Q: How does a binder grip a surface where hydrophobic side chains lie among hydroxyls, exposed backbone and charges? That is the problem at this site on 30S ribosomal protein S6e from Candidatus Woesearchaeota.

The target sequence is: MKAVISTKDGNNHMRELPEQAASALHGKRIGDSIKGELIDLTGYELQITGGSTSAGFPLRRDAAGEGLKKIFSVRGIGIQKVRPGQRVRKTVAGNIIGPTTAAVNLKVLKEGKAPLAQAEAKDSSAESA

The starting minibinder, of 86 residues, is: GLVRKFRRLARKFRRLLRRAKSMSKRDFRREYRRLVREFRRLERELKRFVQEYADDEEYEEEIDRLMELYGENMRLALQADRLAAQ

Computed backbone of the complex, before any changes:
């Protein structure tokens, strides 16, 4: 599972989560806050803002549950071909992080003391499967 | 087809959950990971199927059934995941 972590200054940091950290996110919903200790970011507080499955189904905050849903979507994440304001039908995953989730988007709510770039470099290589 | 594959996977997850108390943690986790790999493979097949037939009324019911089966497998997988984490 990969995490894309957005800081308050608008930068994105990609981090591969080990299986144990990924498992700690399973069952959580888009919109939930997590303590950074779950992903070895001591002192951080983060919000889950999005994600996608390994097959590429996006997770949606407003699509409750564990299944797939057909939604009407306006111009936004993953919807680039349509005019602004036009709705399209799209299949999305629900709002729950699960074992098929391959990527999560996290937003920093409270920064810890360790820089994200160095934590990214140190953290996940030994636990990669 | 793909409906049968998802139904079979759901039966495998249910079987794993029933056997959880009689399995070692190592064996449970190994089987759980195998089923999750199968689930991810079937998810890729489903994504391709949905992309190809999204606007085809002939396949609308099959897509709805597959989406329902996906949700069933996800619920079972999350139950097994909680046990694998213990």
């Amino acid at each position: 599972m990969k995490a894309v972590i957005s800081t308050k200054d608008g930068n994105n940091h990609m981090r591969e989560l080990p299986e144990q950290a990924a498992s700690a996110l399973h069952g959580k919903r888009i919109g939930d806050s997590i303590k950074g200790e779950l992903i070895d970011l001591t002192g951080y507080e983060l919000q889950i803002t999005g994600g996608s499955t390994s097959a590429g189904f996006p997770l949606r905050r407003d699509a409750a549950g564990e299944g797939l849903k057909k939604i009407f979507s306006v111009r936004g994440i993953g919807i680039q071909k349509v005019r602004p304001g036009q709705r399209v039908r799209k299949t999305v995953a629900g709002n729950i992080i699960g074992p098929t989730t391959a990527a999560v988007n996290l937003k920093v709510l409270k920064e810890g003391k360790a820089p994200l770039a160095q934590a990214e470099a140190k953290d996940s290589s030994a636990e990669s499967a | 087809g793909l409906v049968r594959k998802f139904r079979r996977l759901a039966r495998k997850f249910r079987r794993l959950l029933r056997r959880a108390k009689s399995m070692s943690k190592r064996d449970f986790r190994r089987e759980y990971r195998r089923l999750v790999r199968e689930f991810r493979r079937l998810e890729r097949e489903l994504k391709r199927f949905v992309q190809e037939y999204a606007d085809d009324e002939e396949y609308e019911e099959e897509i709805d059934r597959l989406m329902e089966l996906y949700g069933e497998n996800m619920r079972l997988a999350l139950q097994a995941d909680r046990l694998a984490a213990q």

A: It has to cover the greasy patches while leaving polar groups a partner or access to water. Here the binder's second and third helices lie across the target's Phe57, Leu68 and Pro99, with salt bridges to its Glu19 and Lys70. All structures and binding effects discussed are predictions, and experiments might show something different.

Q: Each variant is built on the incumbent, the best design so far, and compared with it. What does G71L do, where the binder's glycine grazes target Gly67?

A: Predicted affinity decreases. Leucine reaches target Glu66, and may crowd a carboxylate that prefers water.

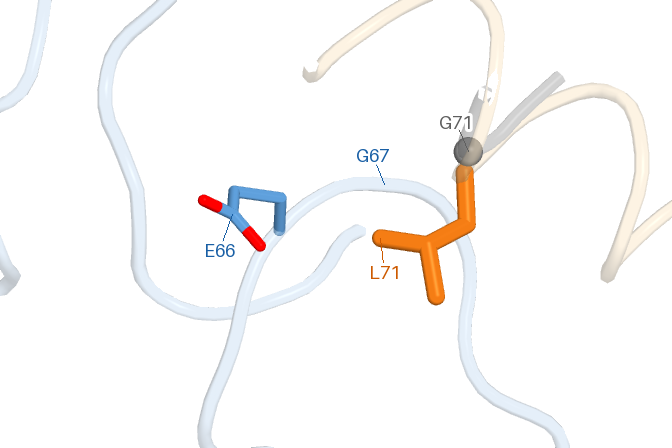
G71L beside target Glu66 and Gly67, with the old side chain gray, the new one orange and target residues blue. Dashes in these pictures mark polar contacts in a single prediction; only those that persist from model to model count as bonds in the text.

Q: Binder Glu43, in helix 2, hydrogen-bonds to target Thr53, Ser54 and the Ala55 backbone, and rests against Phe57. What about E43F?

A: It is expected to hurt. The ring adds contact with target Leu68 and Thr100, but the hydrogen bonds disappear, and binder Arg40 and Arg44 lose packing. A bulky ring may fit too poorly to repay those losses.

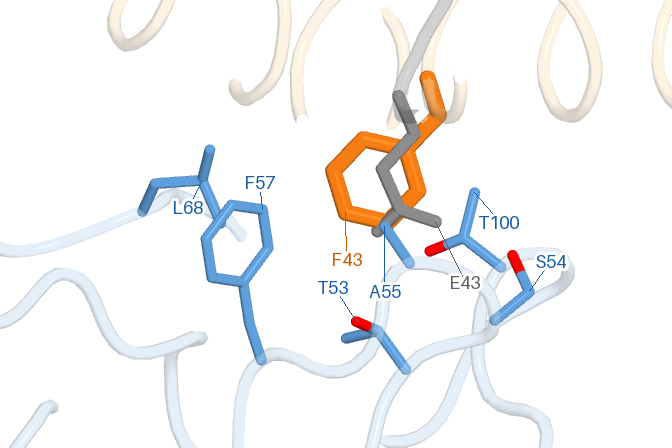
E43F among target Thr53, Ser54, Ala55, Phe57, Leu68 and Thr100.

Q: In helix 3, binder Asp81 hydrogen-bonds to target His26. How does D81F fare?

A: The modelled interaction gets weaker. Phenylalanine touches target Ser23 and His26 but cannot supply the hydrogen bond, a likely cost.

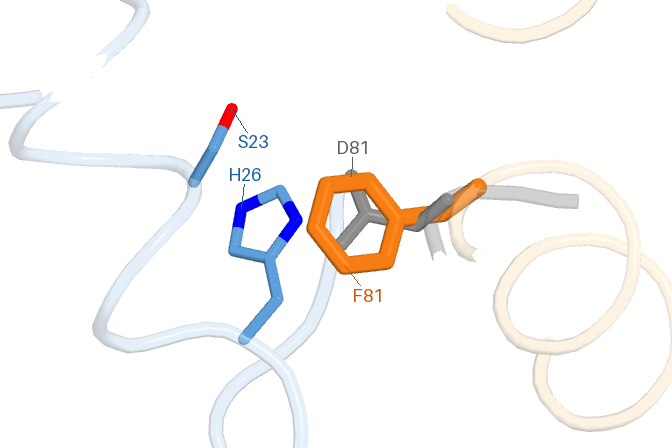
D81F with target Ser23 and His26.

Q: And D81S, replacing that same partner of target His26?

A: Predicted affinity is much higher, and this becomes the incumbent. Serine keeps the hydrogen bond, while binder Ala77 now meets target Pro99. The smaller side chain may let the helix settle closer.

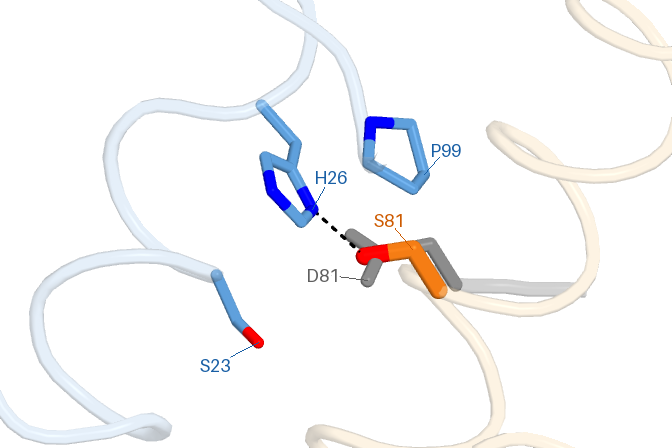
D81S near target Ser23, His26 and Pro99.

Q: What about R33Y, M67S and R75E together? On the target, the first arginine forms a salt bridge with Glu19, the methionine lies along Leu68, Lys69 and Lys70, and the other arginine contacts Glu66.

A: The predicted effect is negative. Tyrosine touches Glu19 without the salt bridge, while serine and glutamate hardly reach the target. Lost packing and poorer charge matching could both contribute.

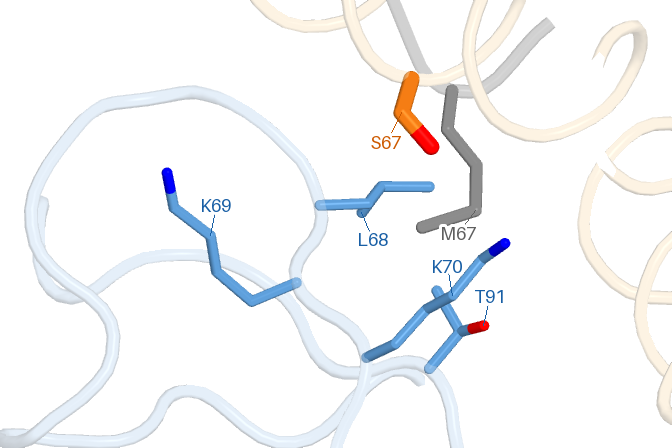
M67S opposite target Leu68, Lys69, Lys70 and Thr91.

Q: Another variant combines F39L, E43Y and L46I. Binder Phe39 contacts target Thr100, Glu43 holds its polar network, and Leu46 meets target Leu68. What happens?

A: Predicted affinity decreases sharply. Leu39 and Ile46 keep those partners. Tyr43 hydrogen-bonds to target Thr53, but the bonds to Ser54 and Ala55 are gone. An aromatic ring may again be awkward here, though the mutations cannot be judged separately.

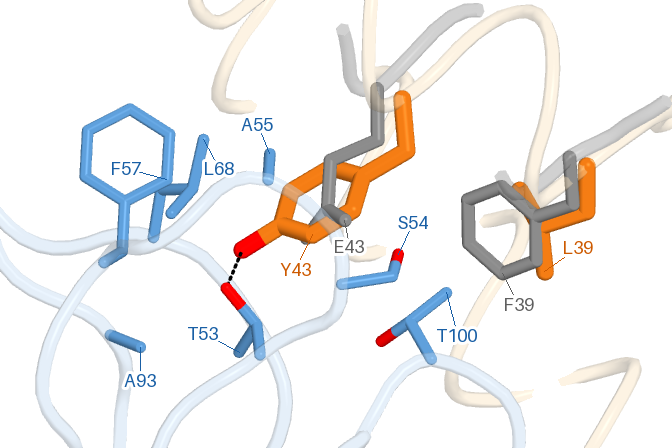
E43Y and F39L with nearby target residues, including Thr53, Phe57, Leu68 and Thr100.

Q: What does M67F do, where methionine spans target Leu68, Lys69 and Lys70?

A: Predicted affinity is about the same, so the incumbent keeps methionine. Phenylalanine retains those contacts and adds target Thr91, without evident benefit.

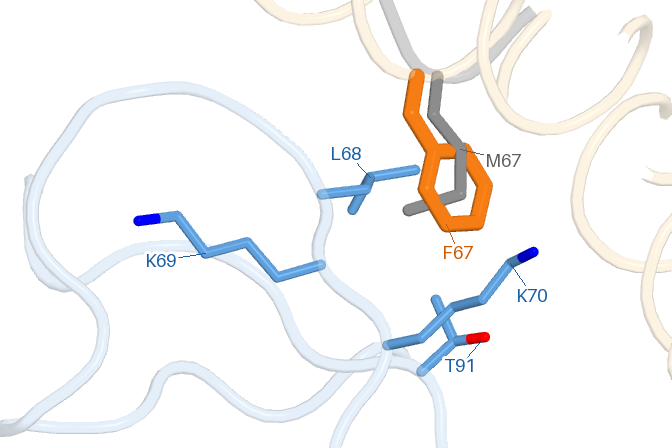
M67F against target Leu68, Lys69, Lys70 and Thr91.

Q: How about K47Y, G71A and S81D? The binder's lysine contacts target Phe57 and bonds to the Ala55 backbone, its glycine skims Gly67, and its serine bonds to His26.

A: The combination is expected to hurt. Tyrosine keeps packing but loses the backbone bond, and alanine adds little. Aspartate bonds to target Ser23 and His26, yet binder Ala77 leaves target Pro99. Undoing D81S plausibly explains some of the loss.

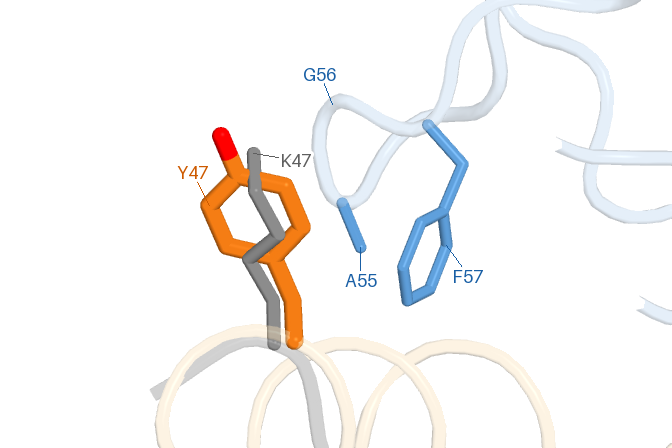
K47Y beside target Ala55, Gly56 and Phe57.

Q: What if S81T changes the hydroxyl-bearing residue bonded to target His26?

A: Predicted affinity is lower. Threonine makes the same contacts, so they do not explain the result. Its extra methyl may be unwelcome in a tight space.

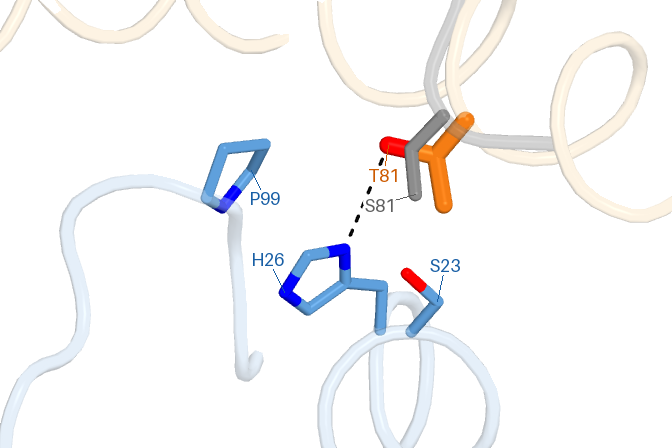
S81T near target Ser23, His26 and Pro99.

Q: Binder Tyr32 only brushes target Glu19, His26 and Pro99. What follows from Y32K?

A: The modelled interaction weakens. Lysine has only marginal contact with target Glu19 and Ser23 and forms no salt bridge. The contacts offer no clear cause.

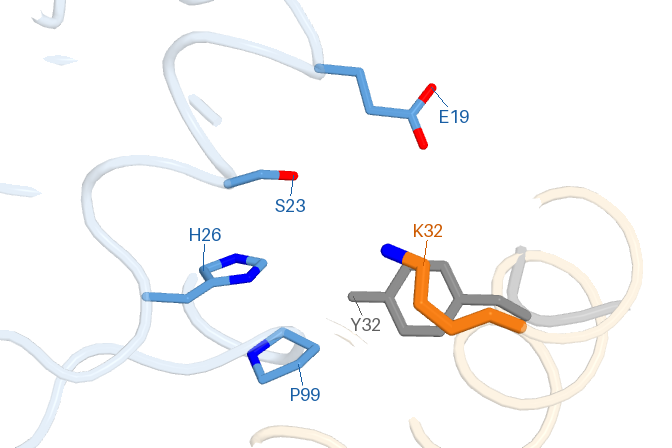
Y32K with target Glu19, Ser23, His26 and Pro99.

Q: In a binder loop, the backbone of Ala54 hydrogen-bonds to target Arg89. What does A54E do?

A: Predicted affinity increases, and A54E joins D81S in the incumbent. That backbone bond is lost, and glutamate only skirts target Arg89, Lys90 and Thr91. Direct contacts do not account for the gain, but longer-range attraction to this basic stretch might.

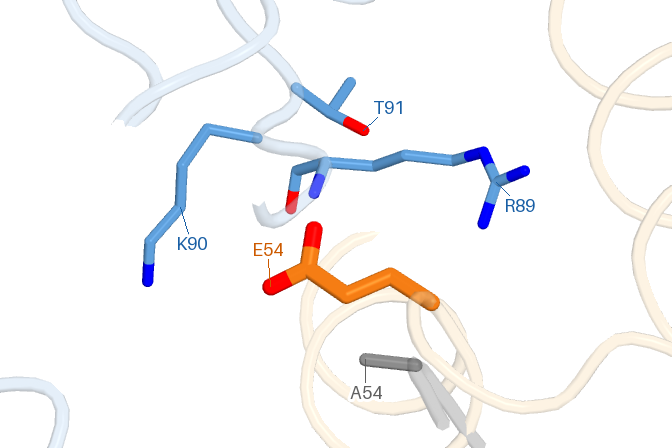
A54E alongside target Arg89, Lys90 and Thr91.

Q: Binder Tyr70 lies against target Gly67 and Leu68 and hydrogen-bonds to Thr100. What about Y70I?

A: Its predicted effect is negative. Isoleucine preserves the packing partners but loses the bond, and binder Glu43 loses its bond to target Ser54. Tyrosine's combination of a broad ring and a polar tip probably suits this mixed surface.

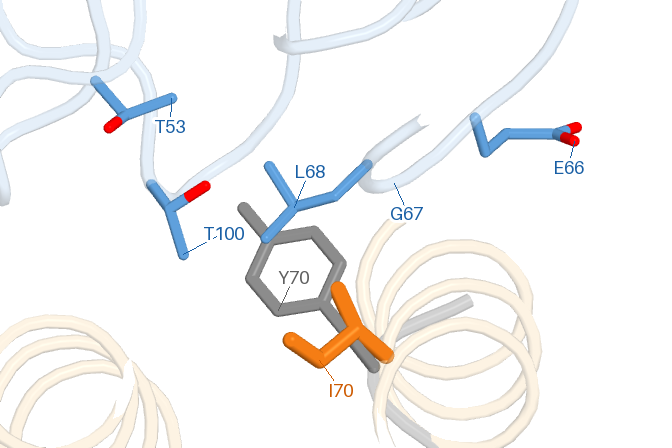
Y70I among target Thr53, Glu66, Gly67, Leu68 and Thr100.

Q: Consider R40Q, M67W and Y70H together. The arginine bonds to the backbone of target Pro99, the methionine covers Leu68 through Lys70, and the tyrosine bonds to Thr100.

A: The modelled interaction gets far weaker. Glutamine and histidine make neither bond, and tryptophan trades target Lys69 for Thr91. Binder Glu43 gains a bond to target Thr100 but loses those to Ser54 and Ala55. Disrupted hydrogen bonding is a likely cause, with no single mutation identifiable as responsible.

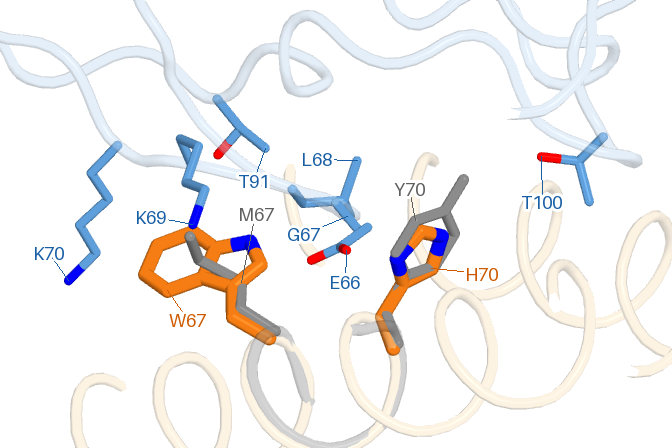
M67W and Y70H with target Glu66 through Lys70, Thr91 and Thr100.

Q: Binder Val36 sits against target Pro99. How does V36I compare?

A: Predicted affinity is essentially unchanged, and valine stays. Isoleucine meets the same proline, so its extra carbon apparently finds little to do.

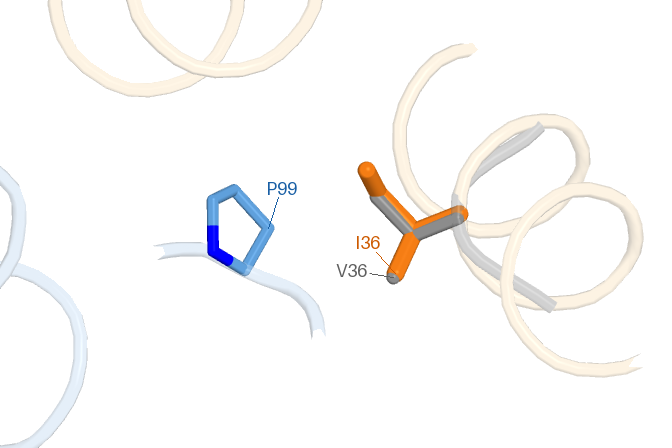
V36I beside target Pro99.

Q: With A54E now present, what does M67F do to the methionine's contact along target Leu68, Lys69 and Lys70?

A: The predicted effect is again about neutral, leaving the incumbent in place. The ring adds target Thr91, and the hydrogen bond from binder Lys47 shifts from the backbone of target Gly56 to Ala55. Either hydrophobic side chain seems adequate.

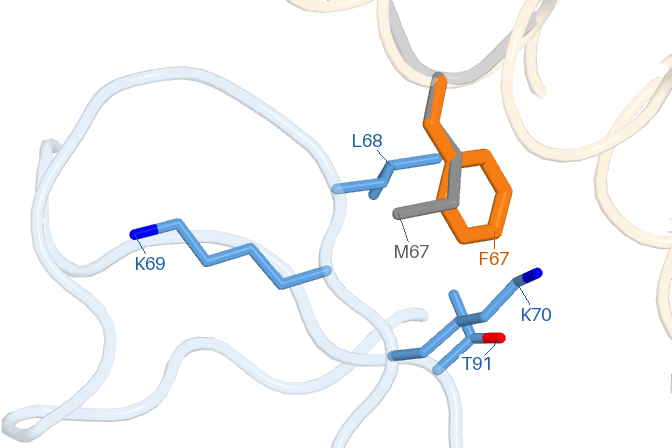
M67F with target Leu68, Lys69, Lys70 and Thr91.

Q: What about E43L, I63L and M67F together? The binder's glutamate still bonds to target Thr53, Ser54 and Ala55, its isoleucine scarcely reaches Lys70, and its methionine spans Leu68 through Lys70.

A: The modelled interaction gets stronger, and all three enter the incumbent. Leu43 gives up the hydrogen bonds but nestles against target Thr53, Ala55, Phe57 and Thr100. Leu63 remains peripheral, Phe67 contacts target Leu68, Lys70 and Thr91, and binder Val50 gains target Phe57. Leucine at 43 may avoid the cost of burying a charge without the bulk of a ring. Still, neither leucine mutation appears alone, so the gain belongs to the combination.

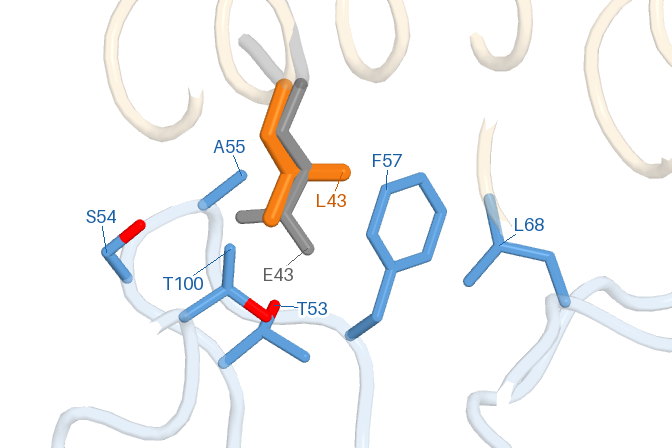
E43L among target Thr53, Ser54, Ala55, Phe57, Leu68 and Thr100.

Q: Binder Arg44 leans on target Ala55. What does R44Q do?

A: Predicted affinity holds roughly steady, so arginine stays. Glutamine keeps that contact and adds a hydrogen bond to the backbone of target Ser54, perhaps merely replacing one with water.

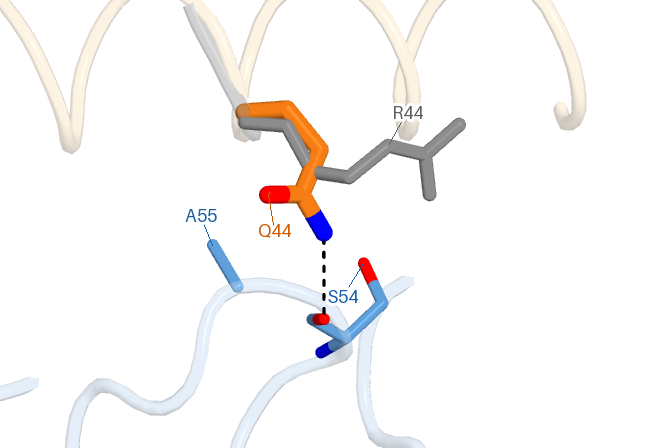
R44Q next to target Ser54 and Ala55.

Q: Which design is best overall?

A: The one carrying E43L, A54E, I63L, M67F and D81S. Its predicted affinity is much higher than the starting design's, and its interface is modelled with confidence.

Its sequence is: GLVRKFRRLARKFRRLLRRAKSMSKRDFRREYRRLVREFRRLLRELKRFVQEYEDDEEYEEELDRLFELYGENMRLALQASRLAAQ

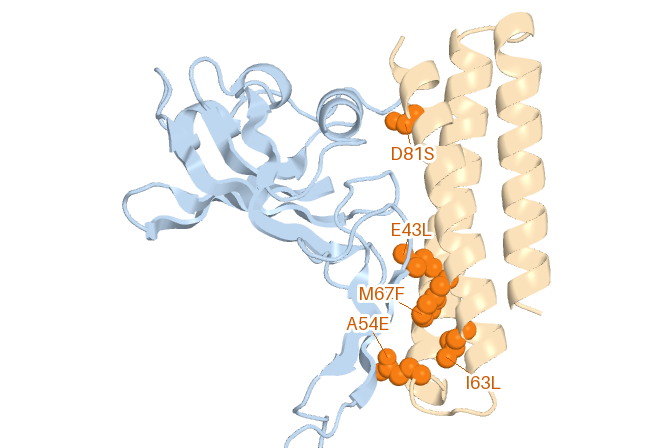
The final complex, with the target pale blue, the binder pale orange and side chains that differ from the start as orange spheres.

Q: So what does this target want from a binder?

A: The predictions favor a hydrophobic center with well-placed polar groups around it. Binder Val36, Phe39, Leu43, Leu46 and Val50 cover the target's Pro99, Thr100, Phe57 and Leu68, although leucine at 43 is supported only alongside its companion mutations. Position 67 accepts methionine or phenylalanine, and position 36 valine or isoleucine.

Among polar positions, they favor a small serine at 81 facing target His26, tyrosine at 70 reaching target Thr100, and glutamate at 54, which in the final model bonds to target Thr91. That model also pairs binder Arg33, Glu60 and Asp64 with target Glu19, Arg89 and Lys70, and binder Arg40 with the target's Pro99 backbone, though their individual worth is unresolved.

The predictions disfavor aromatic rings at 43, leucine at 71, lysine at 32, isoleucine at 70, and aspartate, threonine or phenylalanine at 81. Added contacts alone often fail to raise predicted affinity, so choose side chains whose size and polarity match the patch they face.